User: A methionine sits among leucines on a helix of my target, an HTH merR-type domain-containing protein from Actinomycetota. What does this site want from a nanobody?

Target: MYDEPVYMISVAAKLAGMHPQTLRIYERKKLIDPKRTQGSTRLYSQRDVDRLKLIQMLTQGLGVNLAGVVKIFELQDEIEELQGLMEALQKQTAKLRGALDEELGKIQQSALVPMRRGELVLRKEKC

Starting nanobody: DVQLVESGGGLVQPGGSLRLSCAASESILSKSDMAWYRQGPGEQRELVAVIMAGVVNAYADSVKGRFTISRDNAKNMVYLLMSNLRPEDTAVYYCNRLFGGPWGQGTQVTVSS

Co-folded model of the target and the binder:
């Protein structure tokens, strides 16, 4: 599984092309969040490895310092959360619109159902 | 489930250009950071280019200045324009969400004289 923590620090570092000490620095800066075993051993997922590679692209490729990378990741998390809320609201709005359209259709069909000749007579609370 | 289908690969001479395409079955691309990866013969898969929603495009040093990632949210497409191709760019190219799940089949790019 992509999120399954399976790599020891030495393997994760090798996969990311970094020194293991760099991974520890990034953990302290909360750029990655490896899981720990009951024996307190750090385990990294494939997601962590890909995140390490992204940090490398931002720092080495764009010249962003680590404080900037932290902020980029924070902003990306906020954008993702807001997008999720917008999607949920859009689905809820669409659901309510569908329910309203269905209810309006029932009203129109009731109003358009021709009263059988006897239906005017059925309103014969008087006649 | 979102499906991602890569296309546009082929055989090209050094110095040539190709445009890779990545089609999604849903509008997930506008909400996700997307990336292109590649895997050469006998090599590990490497991150090549990233397009981050509302932030930046970033590239591996090996392709910077030659590759351009872009997207078209209306068409649910992500592209990789590759120019000035070199033999070392020969690889299977994969599209995925930046931290996404299973890999597709990819599209083969071969740069050879």
């Amino acid at each position: 599984m992509y999120d399954e923590p399976v790599y020891m620090i030495s393997v994760a570092a090798k996969l990311a092309g970094m020194h293991p000490q760099t991974l520890r620095i990034y953990e302290r800066k909360k750029l990655i969040d490896p899981k720990r075993t009951q024996g307190s051993t750090r385990l990294y997922s494939q997601r962590d490895v890909d995140r390490l590679k992204l940090i490398q692209m931002l720092t080495q490729g764009l010249g962003v310092n680590l404080a900037g990378v932290v902020k980029i990741f924070e902003l990306q998390d906020e954008i993702e959360e807001l997008q999720g809320l917008m999607e949920a609201l859009q689905k809820q709005t669409a659901k309510l619109r569908g329910a309203l359209d269905e209810e309006l259709g029932k009203i129109q069909q009731s109003a358009l159902v021709p009263m059988r000749r006897g239906e005017l007579v059925l309103r014969k609370e008087k006649c | 489930d979102v499906q991602l289908v890569e296309s546009g690969g082929g055989l090209v001479q050094p110095g040539g250009s190709l445009r890779l395409s990545c089609a999604a079955s849903e509008s997930i691309l506008s909400k996700s950071d997307m990336a292109w990866y590649r895997q050469g013969p006998g090599e590990q898969r490497e991150l090549v280019a990233v397009i981050m929603a509302g932030v930046v495009n970033a590239y591996a040093d090996s392709v910077k200045g030659r590759f351009t990632i872009s997207r078209d949210n209306a068409k649910n497409m992500v592209y990789l324009l590759m120019s000035n191709l070199r033999p070392e760019d020969t690889a299977v190219y994969y599209c995925n969400r930046l931290f996404g799940g299973p890999w597709g089949q990819g599209t083969q790019v071969t740069v050879s004289s």

Expert: That methionine, target M57, lies against binder L47, V50 and A58, while binder F99 in CDR3 covers target R47, D50, R51 and L54. All structures and binding changes here are computed predictions, not observations. Each step makes substitutions in the parent, the best binder so far, numbered sequentially along its chain.

User: What's the verdict on N to F at position 57 with Y to V at 59?

Expert: Neutral: predicted binding is unchanged. These CDR2 positions only graze target L62 and M57, before and after, so their chemistry may matter little. The parent stays.

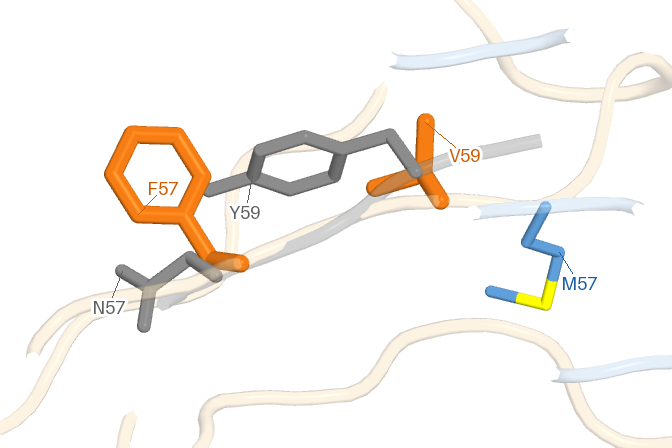
Substitutions to F57 and V59 near target M57, with old side chains gray, new ones orange and target residues blue. Each close-up shows one of several predicted models, with close polar atoms joined by dashes; the description keeps to bonds found in a majority of the models.

User: Does D to Q at position 33, V to M at 50 and Y to T at 59 tighten predicted binding?

Expert: No, predicted binding is weaker. Binder V50 rests against target L54 and M57, where a longer side chain might crowd, but the variant has no reliable placement to confirm this.

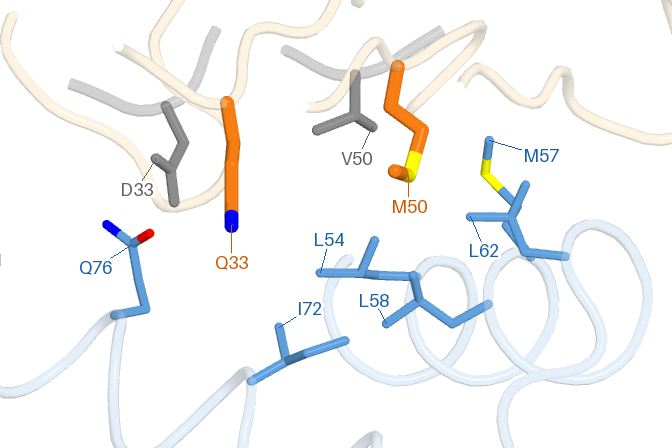
Substitutions to Q33 and M50 near target L54, M57 and Q76.

User: Would one anticipate weaker predicted binding from K to S at position 31, V to T at 50 and Y to W at 59?

Expert: Yes, binding is predicted to weaken. Serine cannot keep binder K31's salt bridge to target E87, and threonine brings a hydroxyl to a hydrophobic patch. With the pose uncertain, both explanations are conjecture.

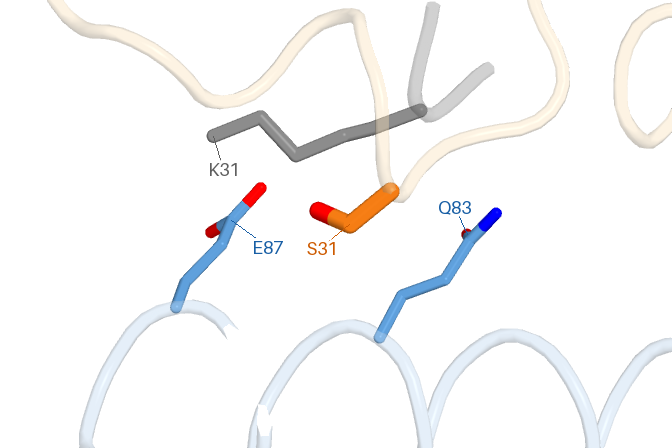
Substitution to S31 near target Q83 and E87.

User: Rate D to S at position 33, L to Y at 98 and F to W at 99.

Expert: Neutral, as predicted here. Binder Y98 takes over F99's backbone hydrogen bond to target R47, W99 moves toward target F73 and E80, and S33 hydrogen-bonds to target Q76. The rearrangement looks like an even trade.

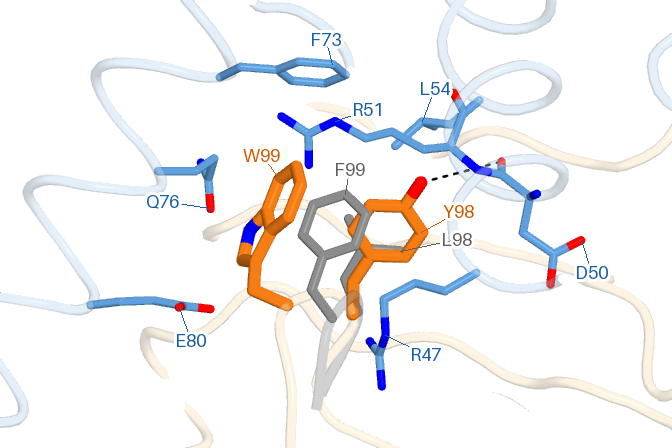
Substitutions to Y98 and W99 near target R47, F73 and E80, with the old binder overlaid on the new pose.

User: How do you judge K to I at position 31, M to F at 52 and G to R at 100?

Expert: Neutral in the model. The binder's salt bridge to target E87 goes, while R100 makes one to target E80. Binder F52 leaves target Q76 for L54 and L58. Gains and losses may cancel.

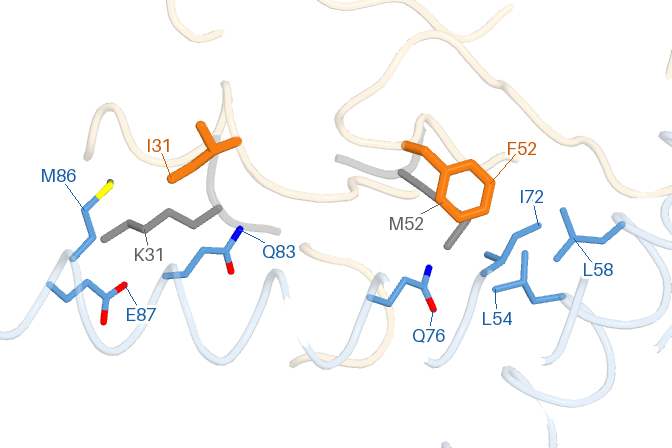
Substitutions to I31 and F52 near target L54, L58 and E87.

User: Is modelled binding tighter with M to F at position 52, V to F at 55 and G to R at 100?

Expert: No, computed binding is essentially unchanged. Binder F52 reaches the target leucines and R100 pairs with target E80, but positions 52 and 55 both let go of target I72 and Q76.

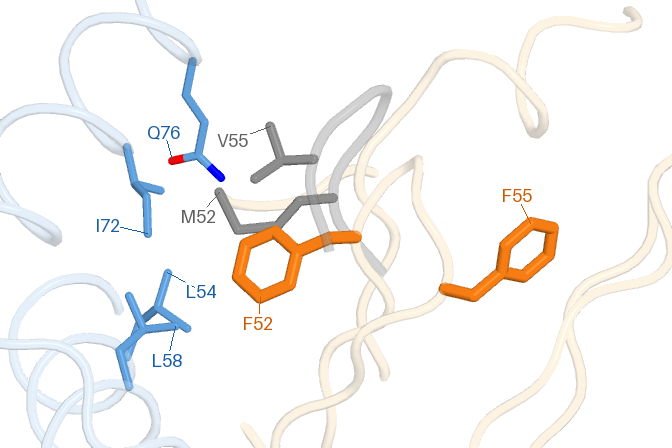
Substitutions to F52 and F55 near target L54, L58, I72 and Q76.

User: Is K to I at position 31 with V to P at 56 expected to weaken binding?

Expert: No, better binding is expected, and this becomes the parent. The contacts don't explain it: binder I31 gives up the salt bridge to target E87, and P56 merely brushes target L62. Proline might stiffen CDR2.

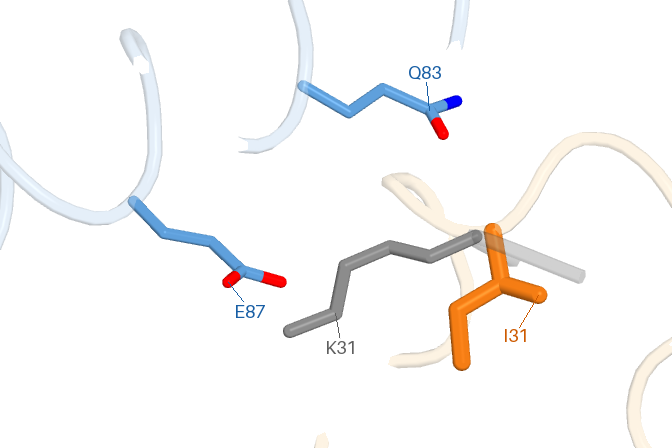
Substitution to I31 near target Q83 and E87.

User: Rate S to T at position 32, V to Y at 55 and N to L at 57.

Expert: Most likely harmful, by prediction. Binder T32 gains a hydrogen bond to target Q83 and Y55 still meets target I72, but framework K64 loses its bond to the target's G61 backbone, perhaps the greater cost.

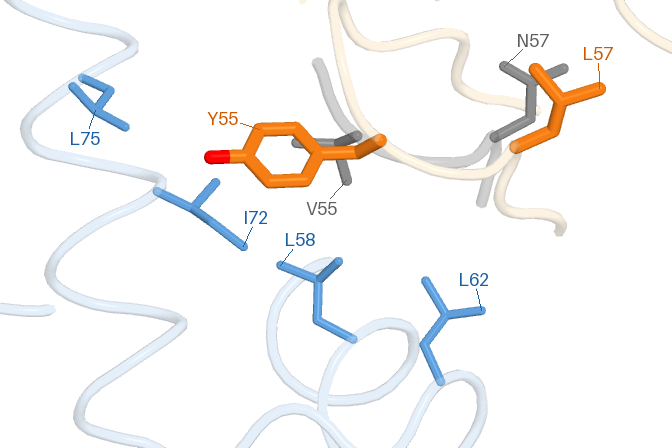
Substitutions to Y55 and L57 near target L62 and I72.

User: What's the verdict on S to Q at position 32 with P to T at 56?

Expert: Unfavourable, with weaker predicted binding. Contacts with target Q83 and L62 stay marginal and explain little; losing proline's rigidity may contribute.

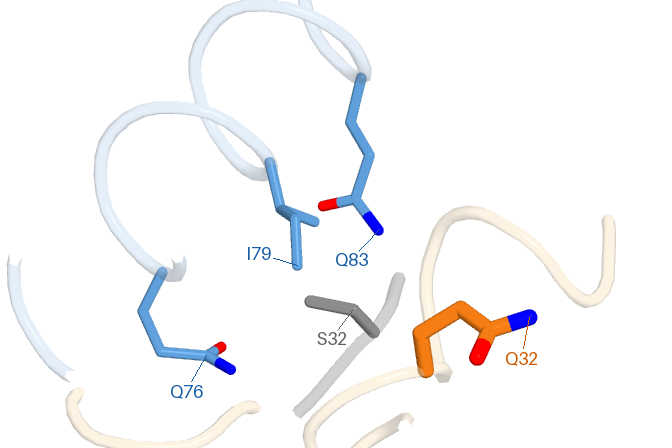
Substitution to Q32 near target I79 and Q83.

User: Does L to K at position 29 with S to N at 30 tighten computed binding?

Expert: No, modelled binding is about the same. In CDR1, position 29 makes no lasting contact either way, and position 30's lost backbone hydrogen bond to target Q83 seems dispensable.

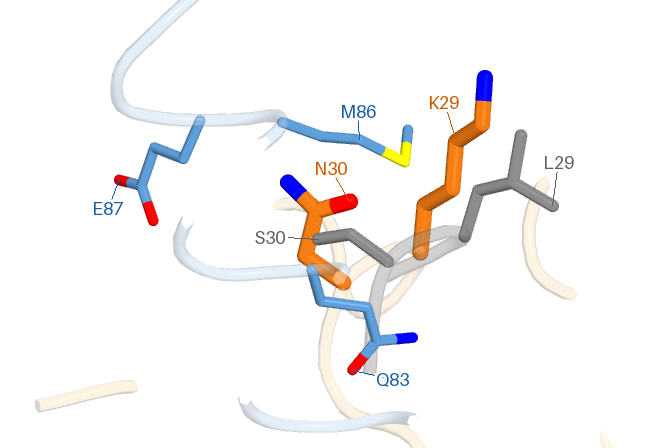
Substitutions to K29 and N30 near target Q83, M86 and E87.

User: Is binding expected to weaken with S to T at position 32 and V to I at 50?

Expert: Yes, that is the prediction. Binder T32 again bonds to target Q83, but I50 loosens against target L54, and contacts with target I72 and G61 disappear. Position 50 may need valine's particular shape and hydrophobicity.

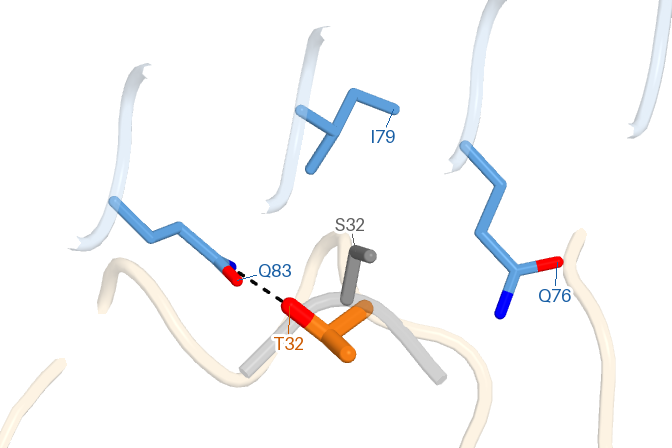
Substitution to T32 near target Q76, I79 and Q83.

User: Rate Y to G at position 59 with G to W at 100.

Expert: Probably neutral, according to the model. Binder G59 and W100 hardly reach the target. The pose shifts, exchanging contacts at target I72 and G61 for one at L58.

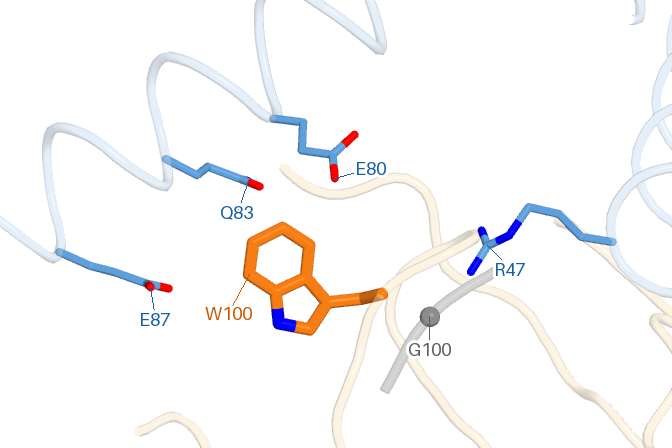
Substitution to W100 near target E80 and Q83.

User: How do you judge A to P at position 58 with G to R at 100?

Expert: Favourable: predicted binding improves, and both carry forward. Where alanine meets target M57 and L62, proline's ring also reaches L54 and L58. Binder R100, replacing a glycine with little contact, hydrogen-bonds to target Q83 and forms a salt bridge with target E87. Either substitution could drive the gain.

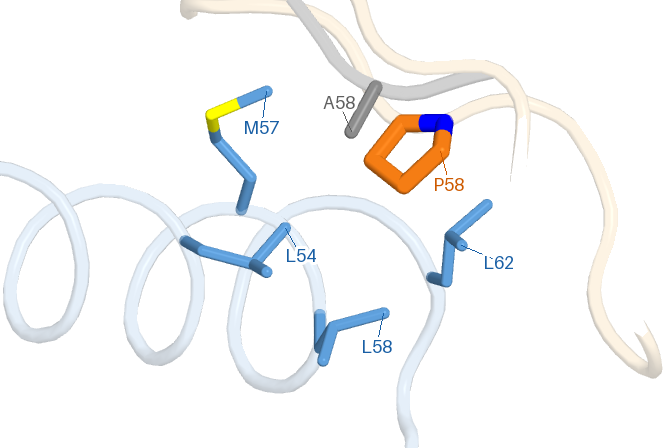
Substitution to P58 near target L54, M57, L58 and L62.

User: Is modelled binding tighter with P to Y at position 58 and F to R at 99?

Expert: No, it is predicted to be far weaker, and no dependable pose emerges. Tyrosine may overfill proline's hydrophobic niche, while arginine would put positive charge beside target R47 and R51.

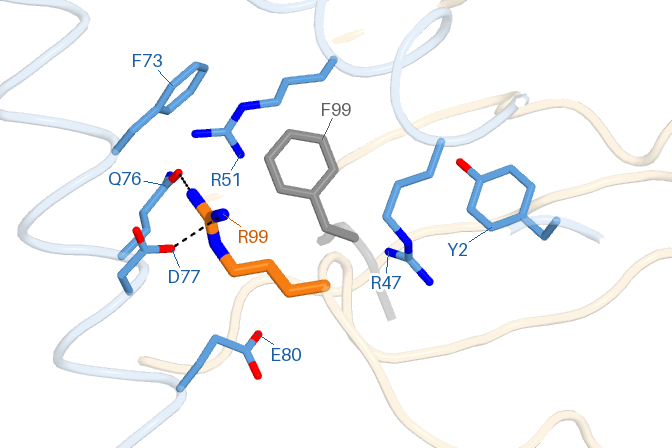
Substitution to R99 near target R47, R51 and F73.

User: Should P to F at position 56, L to M at 98 and G to I at 101 weaken predicted binding?

Expert: Yes, binding is expected to weaken. Binder F56 adds target I72, I101 settles against target Y2, and M98 stays peripheral. But binder V55 loses target I72 and P58 loses target L54, so added bulk may displace useful neighbours.

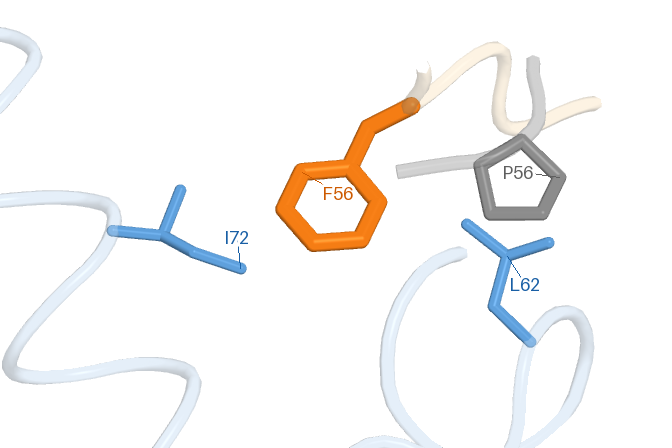
Substitution to F56 near target L62 and I72.

User: Rate G to N at position 54 with P to A at 58.

Expert: Most likely harmful, the model says. Binder A58 keeps target M57 but loses the surrounding leucines. Binder position 54 has no stable contact either way, which points toward the proline, though replacing glycine could also strain the loop.

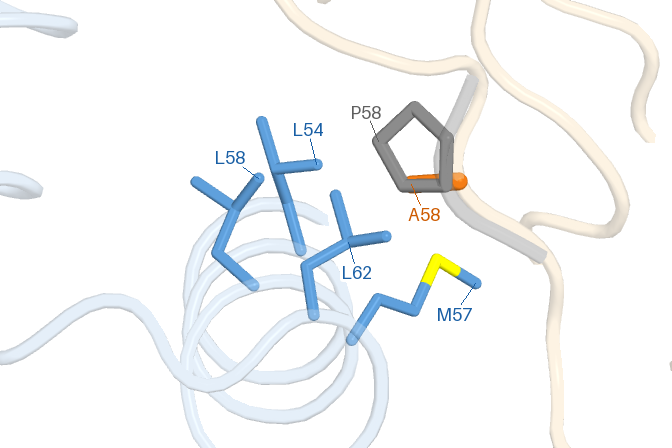
Substitution to A58 near target L54, M57, L58 and L62.

User: What's the verdict on I to V at position 31 with F to H at 99?

Expert: Unfavourable: computed binding weakens. Binder V31 gains contact with target Q83 and M86, but H99 loses target L54, suggesting that a smaller, more polar ring fits less well.

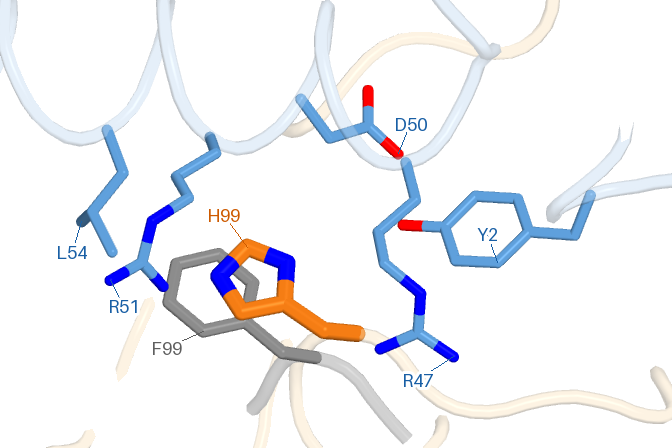
Substitution to H99 near target R47, R51 and L54.

User: Does I to M at position 31 with F to A at 99 tighten modelled binding?

Expert: No, predicted binding is weaker. Binder M31 remains peripheral. A99 keeps the backbone bond to target R47 but leaves target D50, R51 and L54, and framework L47 slips off target L54 and M57. The missing ring is the likelier cause.

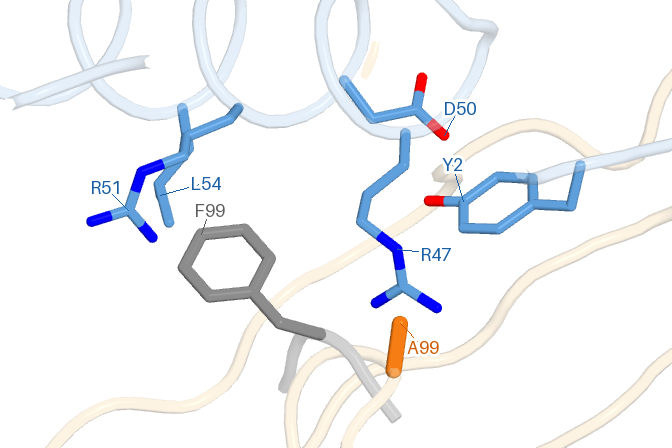
Substitution to A99 near target R47, D50, R51 and L54.

User: Would one anticipate weaker predicted binding from D to N at position 33, M to F at 52 and V to F at 55?

Expert: No, better binding is predicted, and this becomes the parent. Binder N33 keeps the hydrogen bond to target Q76 without a charge, F52 holds target L54 and I72, and F55 spans target I72 and now V64. Framework E46 gains a salt bridge to target K53. The same phenylalanines appear in an earlier neutral step, so their value may depend on N33 or the CDR2 prolines.

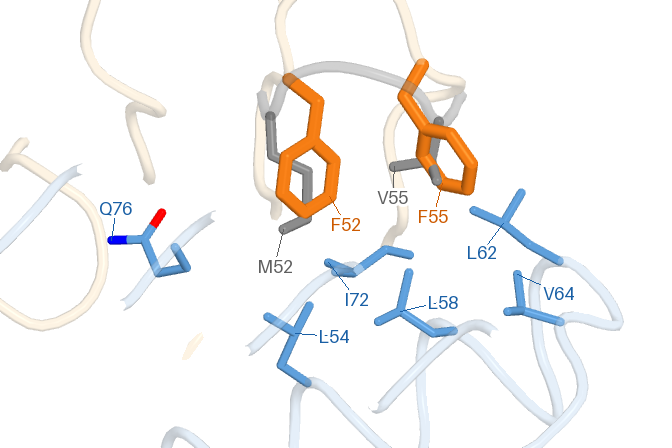
Substitutions to F52 and F55 near target L54, V64 and I72.

User: Which design is best overall?

Expert: That one, predicted to bind far better than the start. It carries I31, N33, F52, F55, P56, P58 and R100.

Final nanobody: DVQLVESGGGLVQPGGSLRLSCAASESILSISNMAWYRQGPGEQRELVAVIFAGFPNPYADSVKGRFTISRDNAKNMVYLLMSNLRPEDTAVYYCNRLFRGPWGQGTQVTVSS

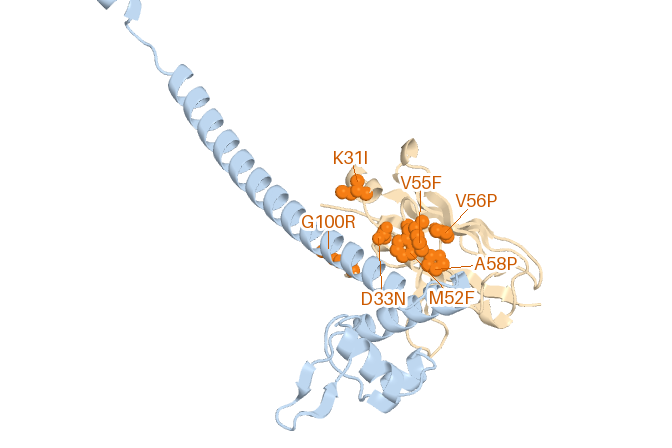
The final complex, target pale blue and binder pale orange, with side chains that differ from the start as orange spheres.

User: So what does this target want?

Expert: The predictions favor a hydrophobic CDR2 face over target L54, M57, L58, L62, V64 and I72: valine at binder position 50, prolines at 56 and 58 and, in that setting, phenylalanines at 52 and 55, supported by framework L47. They favor a large aromatic at 99, whose ring can lie along the target's arginine side chains. Polar partners complete the interface: binder N33 for target Q76, and binder R100 for target Q83 and E87.

They disfavor alanine, histidine or arginine at 99, replacing either proline or V50, and adding contacts at the expense of existing ones. Because every step combines substitutions, each single-position preference remains an inference.